Student: How does a binder cover a patch of leucine, valine and methionine side chains that is bordered by polar and charged groups? That is the problem posed by this site on a STAS domain protein from a Cellulomonas species.

The target is: MTDTDHGPTGSTGSITVECGSPHTVVHLRGDVDATLREEASVAMGQALGASTPVVCDATDLRFIDSTGVAFLLQLRMATREAGLAMSLWDPRRVVGDLLDAVGMAGEIPESDAAPGGS

The starting minibinder, of 82 residues, is: SLKAALIFLAQLLAWVYGELNPGADVEEVKKILKKMAEEGDYEGLEEFIDYVEEEADKRGKKIIKNIAKQMKKALKKFKKEQ

Here is the predicted structure of the unmutated complex.
């Protein structure tokens, strides 16, 4: 089901960052698409500024489009340049199934476990 | 579907192009590449991927270069499955 709700930021999803140790968690929730461009920019800065390994948590992700995947790839490039590890926890395979379908499996390292209830 | 996967790949390719070319009109490039995908223009898409791969290599963008390589492999697989 597609939802075009444009709440306060004009989006029906969110990208939020929980900075911490031993890692920083980037939470992907709901519909992650171009309406979240500003949130993605803020999240990028927060995650890189925390200077700890990054785990993207897609537990509550419902939908992601090419813009959302581009954010994840951009984060991968930026974390690698900063010498930070990055992984994706994607238990329902929302991101992973898309990457498999387009032949890009493995471009974003996958986590074996949830990021510990952060 | 195969068509939907090809369109998704074209949209992602537009983003990859925009990463190499700051200031590019990524939405316009996306429309162009999406049309190629909708028309099954595998040669046009492959030529664009080759361009992106070469430019990424010249600029030392190793991750982008590898993404372009994987996109080319995926495109060739889609063509065989057609």
């Amino acid at each position: 089901m597609t939802d075009t709700d444009h709440g306060p930021t004009g989006s029906t999803g969110s990208i939020t960052v929980e900075c911490g140790s031993p890692h920083t968690v980037v939470h992907l929730r709901g519909d992650v698409d171009a309406t979240l461009r500003e949130e993605a920019s803020v999240a990028m800065g927060q995650a890189l500024g925390a200077s700890t390994p990054v785990v993207c948590d897609a537990t509550d992700l419902r939908f992601i489009d090419s813009t959302g995947v581009a954010f994840l790839l951009q984060l991968r490039m930026a974390t690698r340049e900063a010498g930070l590890a990055m992984s994706l926890w994607d238990p329902r395979r929302v991101v992973g199934d898309l990457l498999d379908a387009v032949g890009m499996a493995g471009e974003i390292p996958e986590s074996d476990a949830a990021p510990g209830g952060s | 579907s195969l068509k939907a996967a090809l369109i998704f790949l074209a949209q992602l390719l537009a983003w990859v192009y925009g990463e190499l070319n700051p200031g590019a009109d990524v939405e316009e490039v996306k429309k162009i590449l999406k049309k190629m995908a909708e028309e099954g223009d595998y040669e046009g898409l492959e030529e664009f991927i080759d361009y992106v791969e070469e430019e990424a290599d010249k600029r030392g963008k190793k991750i982008i270069k590898n993404i372009a390589k994987q996109m080319k492999k995926a495109l060739k697989k889609f063509k065989k499955e057609q």

Tutor: All structures and binding outcomes here are computed, not measured. Initially, binder helix 1 lays Phe8, Leu12 and Trp15 across the site, while helix 4 contributes residues from Ile63 to Phe78. Substitutions are always in the binder, and each design is built on and compared with the current lead.

Student: How does predicted affinity change with Leu12Lys and Phe78Ile?

Tutor: It falls sharply. Binder Leu12 originally rests against target Val69, Ala70, Leu73 and Met104, and binder Phe78 against target Val102. The variant cannot be placed reliably. Burying a charged lysine is a plausible cause, though the two substitutions are not separated.

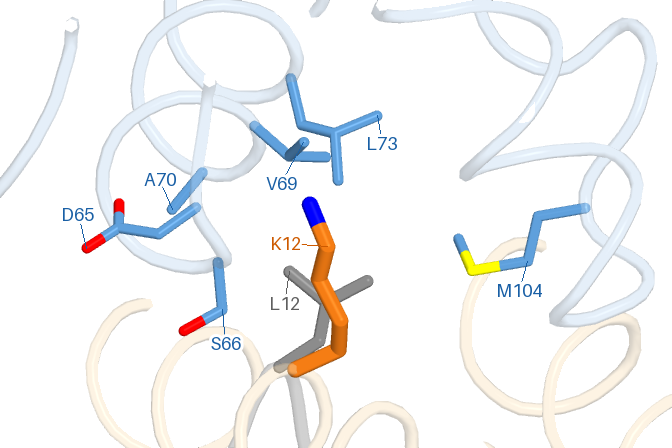
Leu12Lys is overlaid on the earlier pose near target Val69, Leu73 and Met104, with the old side chain gray, the new orange and target residues blue. Only one of the repeated predictions is pictured each time, with dashes for its possible hydrogen bonds; the text counts only contacts that most of the models share.

Student: Do Phe8Lys and Leu9Gln compromise recognition of the target?

Tutor: Yes, predicted recognition suffers. Binder Phe8 lies against target Asp65, Ser66, Val69, Leu98 and Val102, the last of which binder Leu9 grazes. No dependable pose emerges afterward, perhaps because both replacements bring polar groups to a largely nonpolar surface.

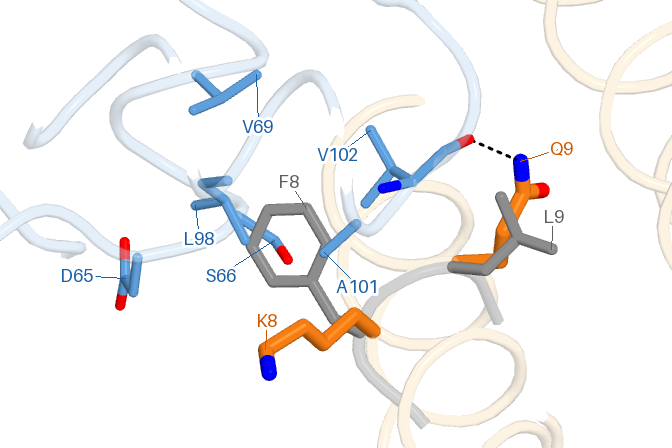
Phe8Lys and Leu9Gln are shown with target Val69, Leu98 and Val102.

Student: Is the design with Trp15Glu, Lys34Glu and Asn66Asp a worse binder than the current lead?

Tutor: No, it is predicted to be far better, and becomes the lead. Binder Trp15 lies over target Ala70, Leu73, Gln74 and Met77, whereas glutamate meets target Ser66, Thr67 and Ala70, hydrogen bonding to Thr67. Binder Asp66 gains contact with target Met77, and binder position 34 stays off the interface. The new polar pairing may help, but the credit belongs to the set.

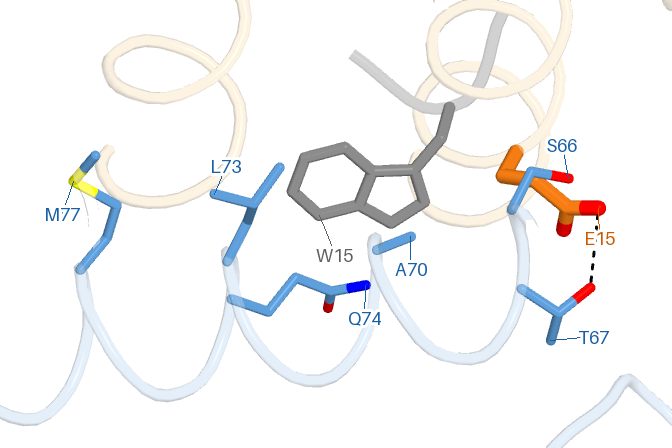
Trp15Glu is shown with target Ser66, Thr67, Ala70 and Met77.

Student: What happens to predicted affinity with Phe8Tyr and Lys62Gln?

Tutor: It drops steeply. Tyrosine keeps target Leu98 and Val102 but loses Asp65, Ser66 and Val69, while glutamine only brushes target Glu81, which the lysine leans on. The added hydroxyl may be awkward to bury, and losing a positive charge near an acid could also hurt.

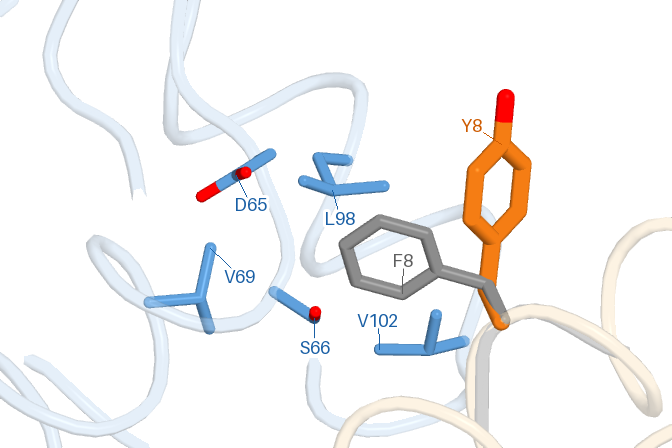
Phe8Tyr appears beside target Asp65, Val69, Leu98 and Val102.

Student: Is recognition compromised by Leu12Lys with Phe78Tyr?

Tutor: Yes, severely, in the prediction. The binder sits differently, with its position 12 leaving target Val69 and Ala70 and its position 78 leaving target Val102. Both designs containing Leu12Lys fare badly, which casts suspicion on the lysine, although both also alter binder Phe78.

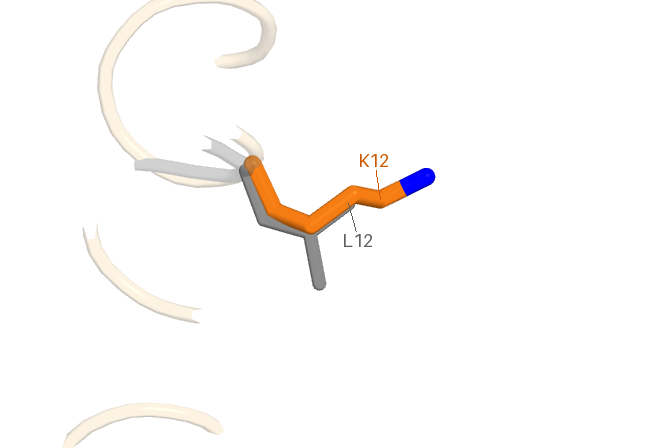
Leu12Lys is shown with the old binder overlaid on the new pose and no target residue close enough to draw.

Student: Does the Ile63Phe design bind worse than the current lead?

Tutor: Yes, it is predicted to bind worse. Isoleucine touches target Met77 and Ala78, while phenylalanine reaches target Leu73, Arg76, Met77 and Arg80. A wider reach need not mean a better fit, and the ring may be too bulky for helix 4 to settle well.

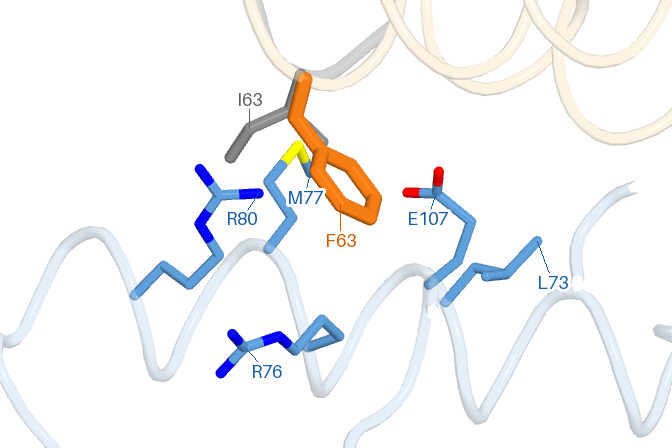
Ile63Phe appears near target Leu73, Arg76, Met77 and Arg80, with the old binder overlaid on the new pose.

Student: Describe the change in predicted affinity from Phe8Asn, Ile67Val and Met71Arg.

Tutor: It falls a long way. In the lead, these side chains cover target residues including Val69, Leu73, Leu98 and Met104. The variant has no trustworthy pose. Trading nonpolar surface for an amide and a charge probably hurts, but no single substitution can be blamed.

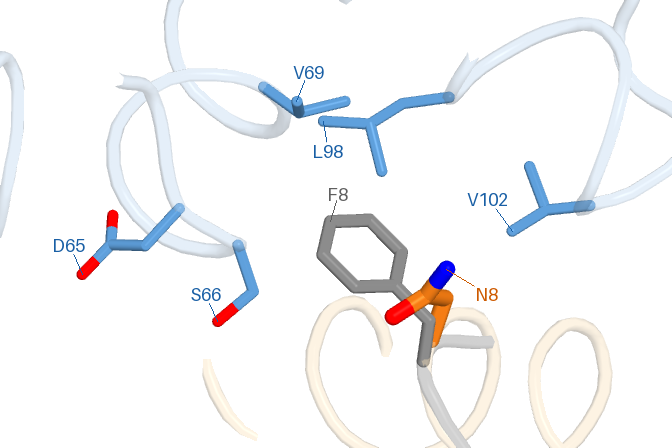
Phe8Asn is overlaid on the earlier pose beside target Val69, Leu98 and Val102.

Student: Does Ile63Val compromise recognition?

Tutor: No, predicted recognition improves, and this design takes the lead. Valine retains target Met77 and Ala78 and adds Gln74. Since valine beats isoleucine and phenylalanine trails it, a compact side chain seems to let this part of the helix seat better.

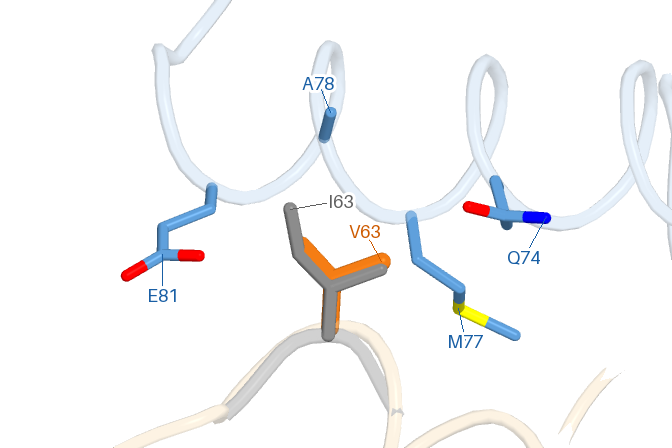
Ile63Val is shown with target Gln74, Met77 and Ala78.

Student: Is binding worse with Glu15Arg and Lys62Leu?

Tutor: Yes, it is predicted to be much worse. In the current lead, binder Glu15 forms a salt bridge with target Arg37. Arginine keeps the hydrogen bond to target Thr67 but puts two positive charges close together, which probably repel. The leucine also gives up contact with target Glu81, so either could contribute.

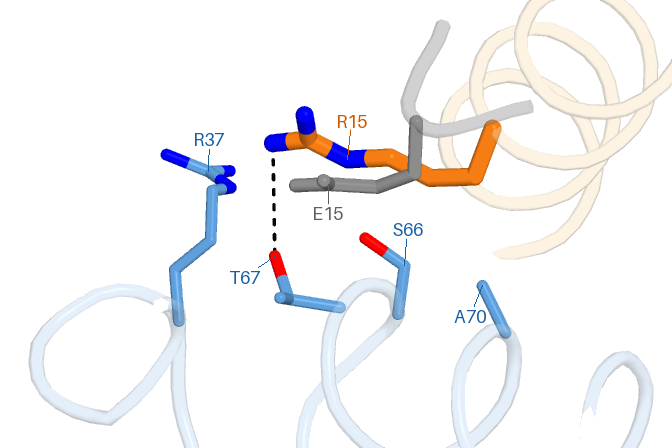
Glu15Arg appears with target Arg37, Ser66 and Thr67.

Student: What does Ala5Asp do to predicted affinity?

Tutor: It lowers it. Alanine skims target Ala101 and Val102, while aspartate presses against Ala101. Despite added contacts elsewhere, the carboxylate likely pays for shedding water beside a nonpolar residue that offers no charge in return.

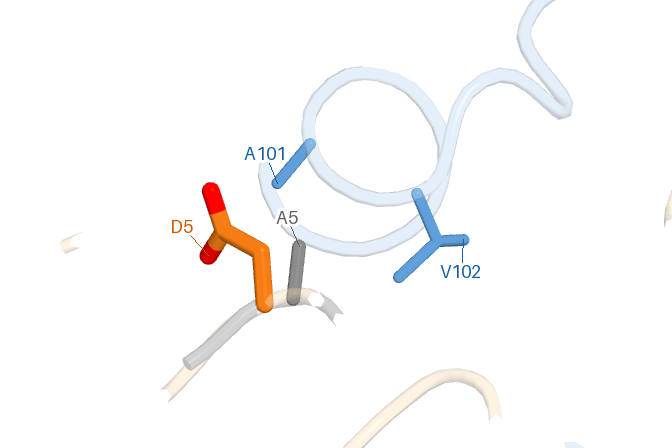
Ala5Asp is shown beside target Ala101 and Val102.

Student: Do Leu12Val, Glu19Pro and Lys30Glu impair recognition?

Tutor: Yes, modelled recognition is greatly impaired. Binder Val12 touches target Ser66 but no longer reaches Leu73, and binder Pro19 loses target Gln74. Shorter reach and proline's tendency to disturb helices may outweigh any relief from removing binder Lys30's charge near target Arg37.

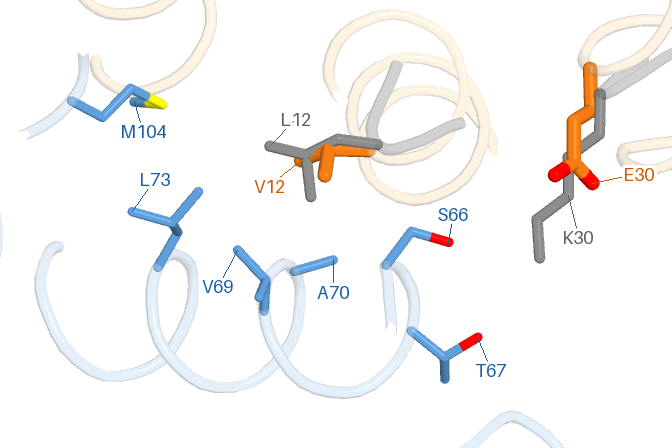
Leu12Val and Lys30Glu are shown with target Val69, Ala70 and Leu73.

Student: Is the design with Glu19Ser and Ile67Val worse than the current lead?

Tutor: No, its predicted binding is better, and both substitutions carry forward. Binder Ser19 hydrogen bonds to target Gln74, which glutamate simply rests against. Binder Val67 keeps target Leu73, Gln74 and Met77, while binder Met71 and Ala74 gain target Met104. The hydrogen bond, a snugger helix 4, or both could be responsible.

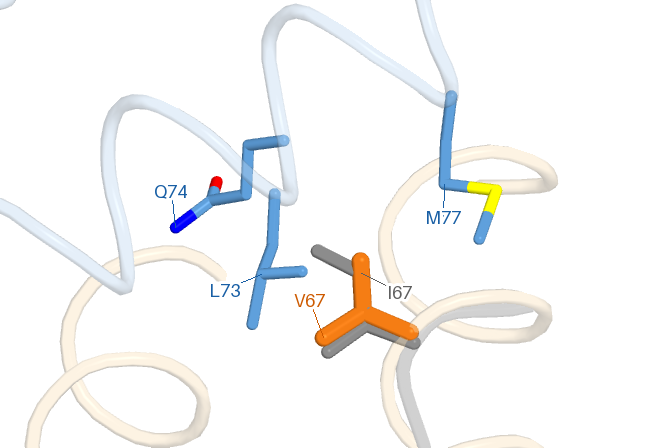
Ile67Val appears against target Leu73, Gln74 and Met77.

Student: How does predicted affinity respond to Gln11Leu, Glu15Val and Asp66Asn?

Tutor: It falls heavily. Binder Val15 loses the salt bridge to target Arg37 and the hydrogen bond to Thr67, the likeliest cause among these changes. Binder position 11 still only grazes target Ser66, and a new hydrogen bond from binder Asn66 to target Glu81 does not rescue the design.

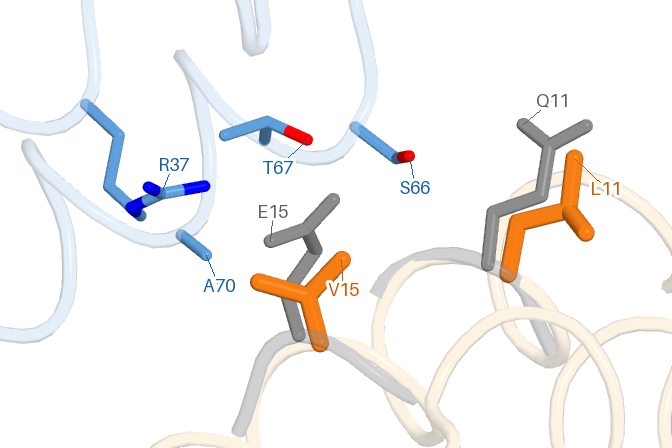
Glu15Val and Gln11Leu are shown with target Arg37, Ser66 and Thr67.

Student: Do Ile7Val and Glu38Arg compromise recognition?

Tutor: No, predicted recognition is essentially unaffected, and the lead stays. Neither position holds a lasting contact with the target, before or after, which probably explains the tolerance.

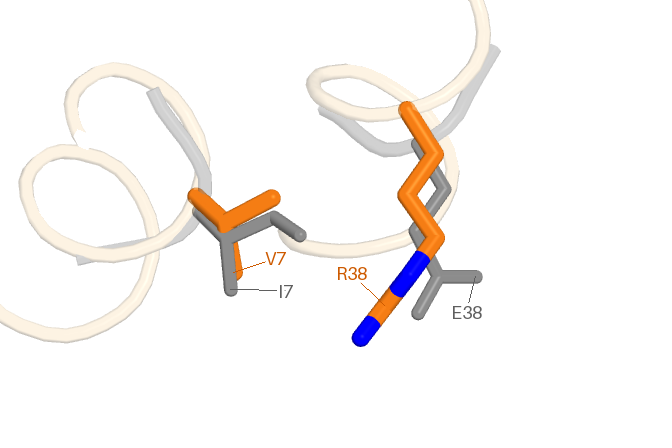
Ile7Val and Glu38Arg are shown with no target residue near enough to draw.

Student: Is the Leu12Gln design a poorer binder than the lead?

Tutor: Yes, it is predicted to be far poorer. Glutamine hydrogen bonds to the backbone of target Ser66 but loses Leu73 and Met104. This substitution stands alone, and it suggests that nonpolar reach matters more here than a hydrogen bond, consistent with the lysine and valine designs.

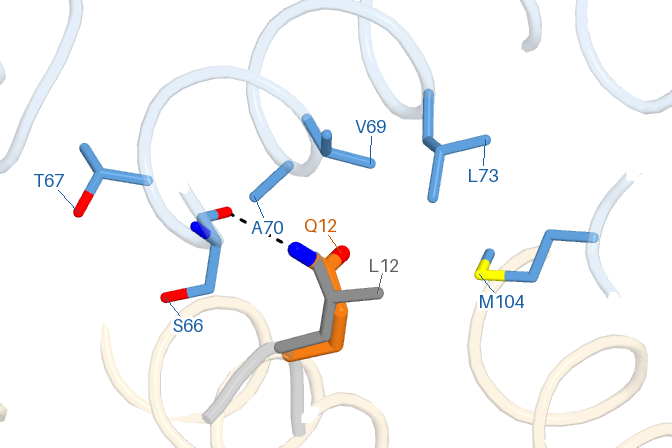
Leu12Gln appears among target Ser66, Val69, Leu73 and Met104.

Student: Describe the effect of Tyr42Phe on predicted affinity.

Tutor: It holds about steady, so the lead is unchanged. This position on binder helix 3 makes no consistent target contact with either ring, so the hydroxyl appears dispensable.

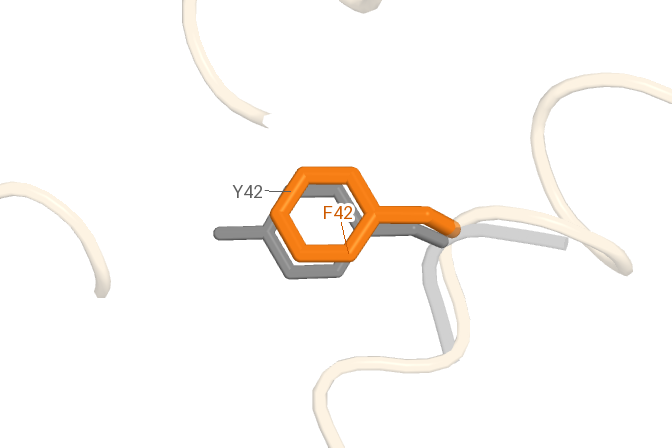
Tyr42Phe is shown with no target residue within drawing range.

Student: Does recognition suffer with Phe8Leu and Ile32Glu?

Tutor: No, it is predicted to be about the same, and neither is kept. Of the phenylalanine's target partners, leucine retains only Leu98, while binder position 32 remains off the interface. The contacts do not explain this tolerance, though nonpolar character may matter more at binder position 8 than a ring does.

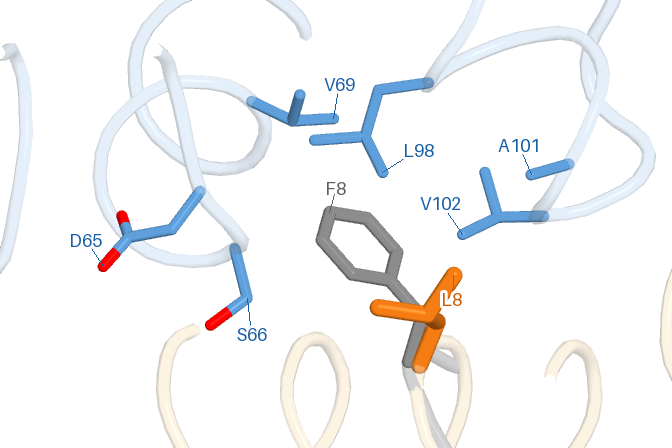
Phe8Leu is shown with target Val69, Leu98 and Val102.

Student: Does the Val26Ile design bind worse than the current lead?

Tutor: No, predicted binding is roughly equivalent, and valine stays. Both side chains lean on target Arg37 from binder helix 2, so the extra carbon seems to add little.

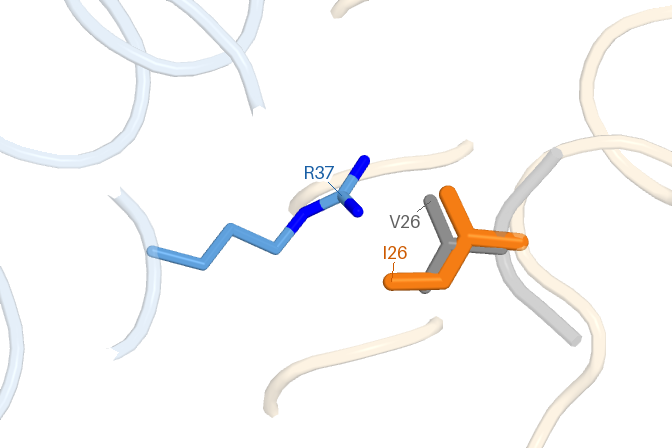
Val26Ile appears next to target Arg37.

Student: What change in predicted affinity follows Glu15Ile and Val16Ile?

Tutor: It falls. Binder Ile15 still covers target Ser66, Thr67 and Ala70, but without the hydrogen bond or salt bridge, and binder Glu27 also loses its bridge to target Arg37. Binder Ile16 sits more firmly on target Gln74, which apparently cannot make up for those polar losses.

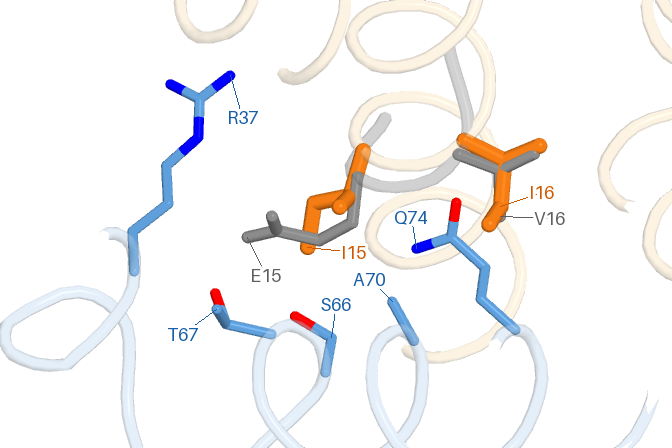
Glu15Ile and Val16Ile are shown with target Arg37, Thr67 and Gln74.

Student: Which design is best overall?

Tutor: The one carrying Trp15Glu, Glu19Ser, Lys34Glu, Ile63Val, Asn66Asp and Ile67Val. It is predicted to bind far better than the start, with a confidently modelled interface.

Its sequence is: SLKAALIFLAQLLAEVYGSLNPGADVEEVKKILEKMAEEGDYEGLEEFIDYVEEEADKRGKKVIKDVAKQMKKALKKFKKEQ

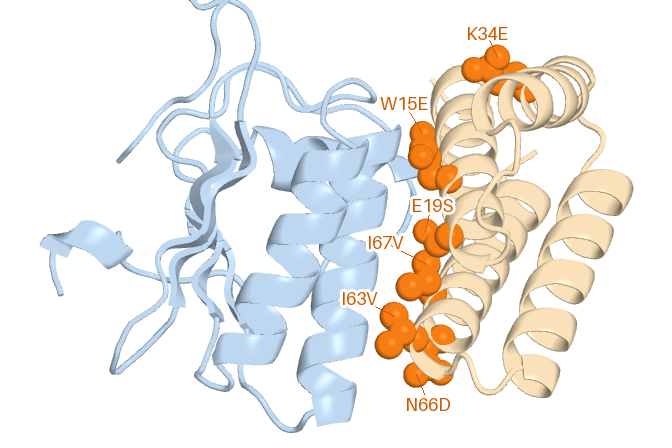
The whole final complex shows the target in pale blue, the binder in pale orange and side chains that differ from the start as orange spheres.

Student: What does this target want from a binder?

Tutor: The predictions favor a nonpolar center with matched polar partners at its edge. On helix 1, that means phenylalanine or leucine at binder position 8, facing target Leu98, and leucine at binder position 12, reaching target Leu73 and Met104. At the edge, they favor binder Glu15 paired with target Arg37 and Thr67. The best design also pairs binder Glu27 with target Arg37, and binder Ser19 with target Gln74.

On helix 4, they favor a compact valine at binder position 63 against target Met77. Binder Val67, Met71 and Phe78 extend the nonpolar face, though their separate contributions, like that of Ser19, are untested. The predictions argue against polar or charged side chains at binder positions 8 and 12, positive or purely nonpolar ones at 15, aspartate at 5 and a bulky ring at 63.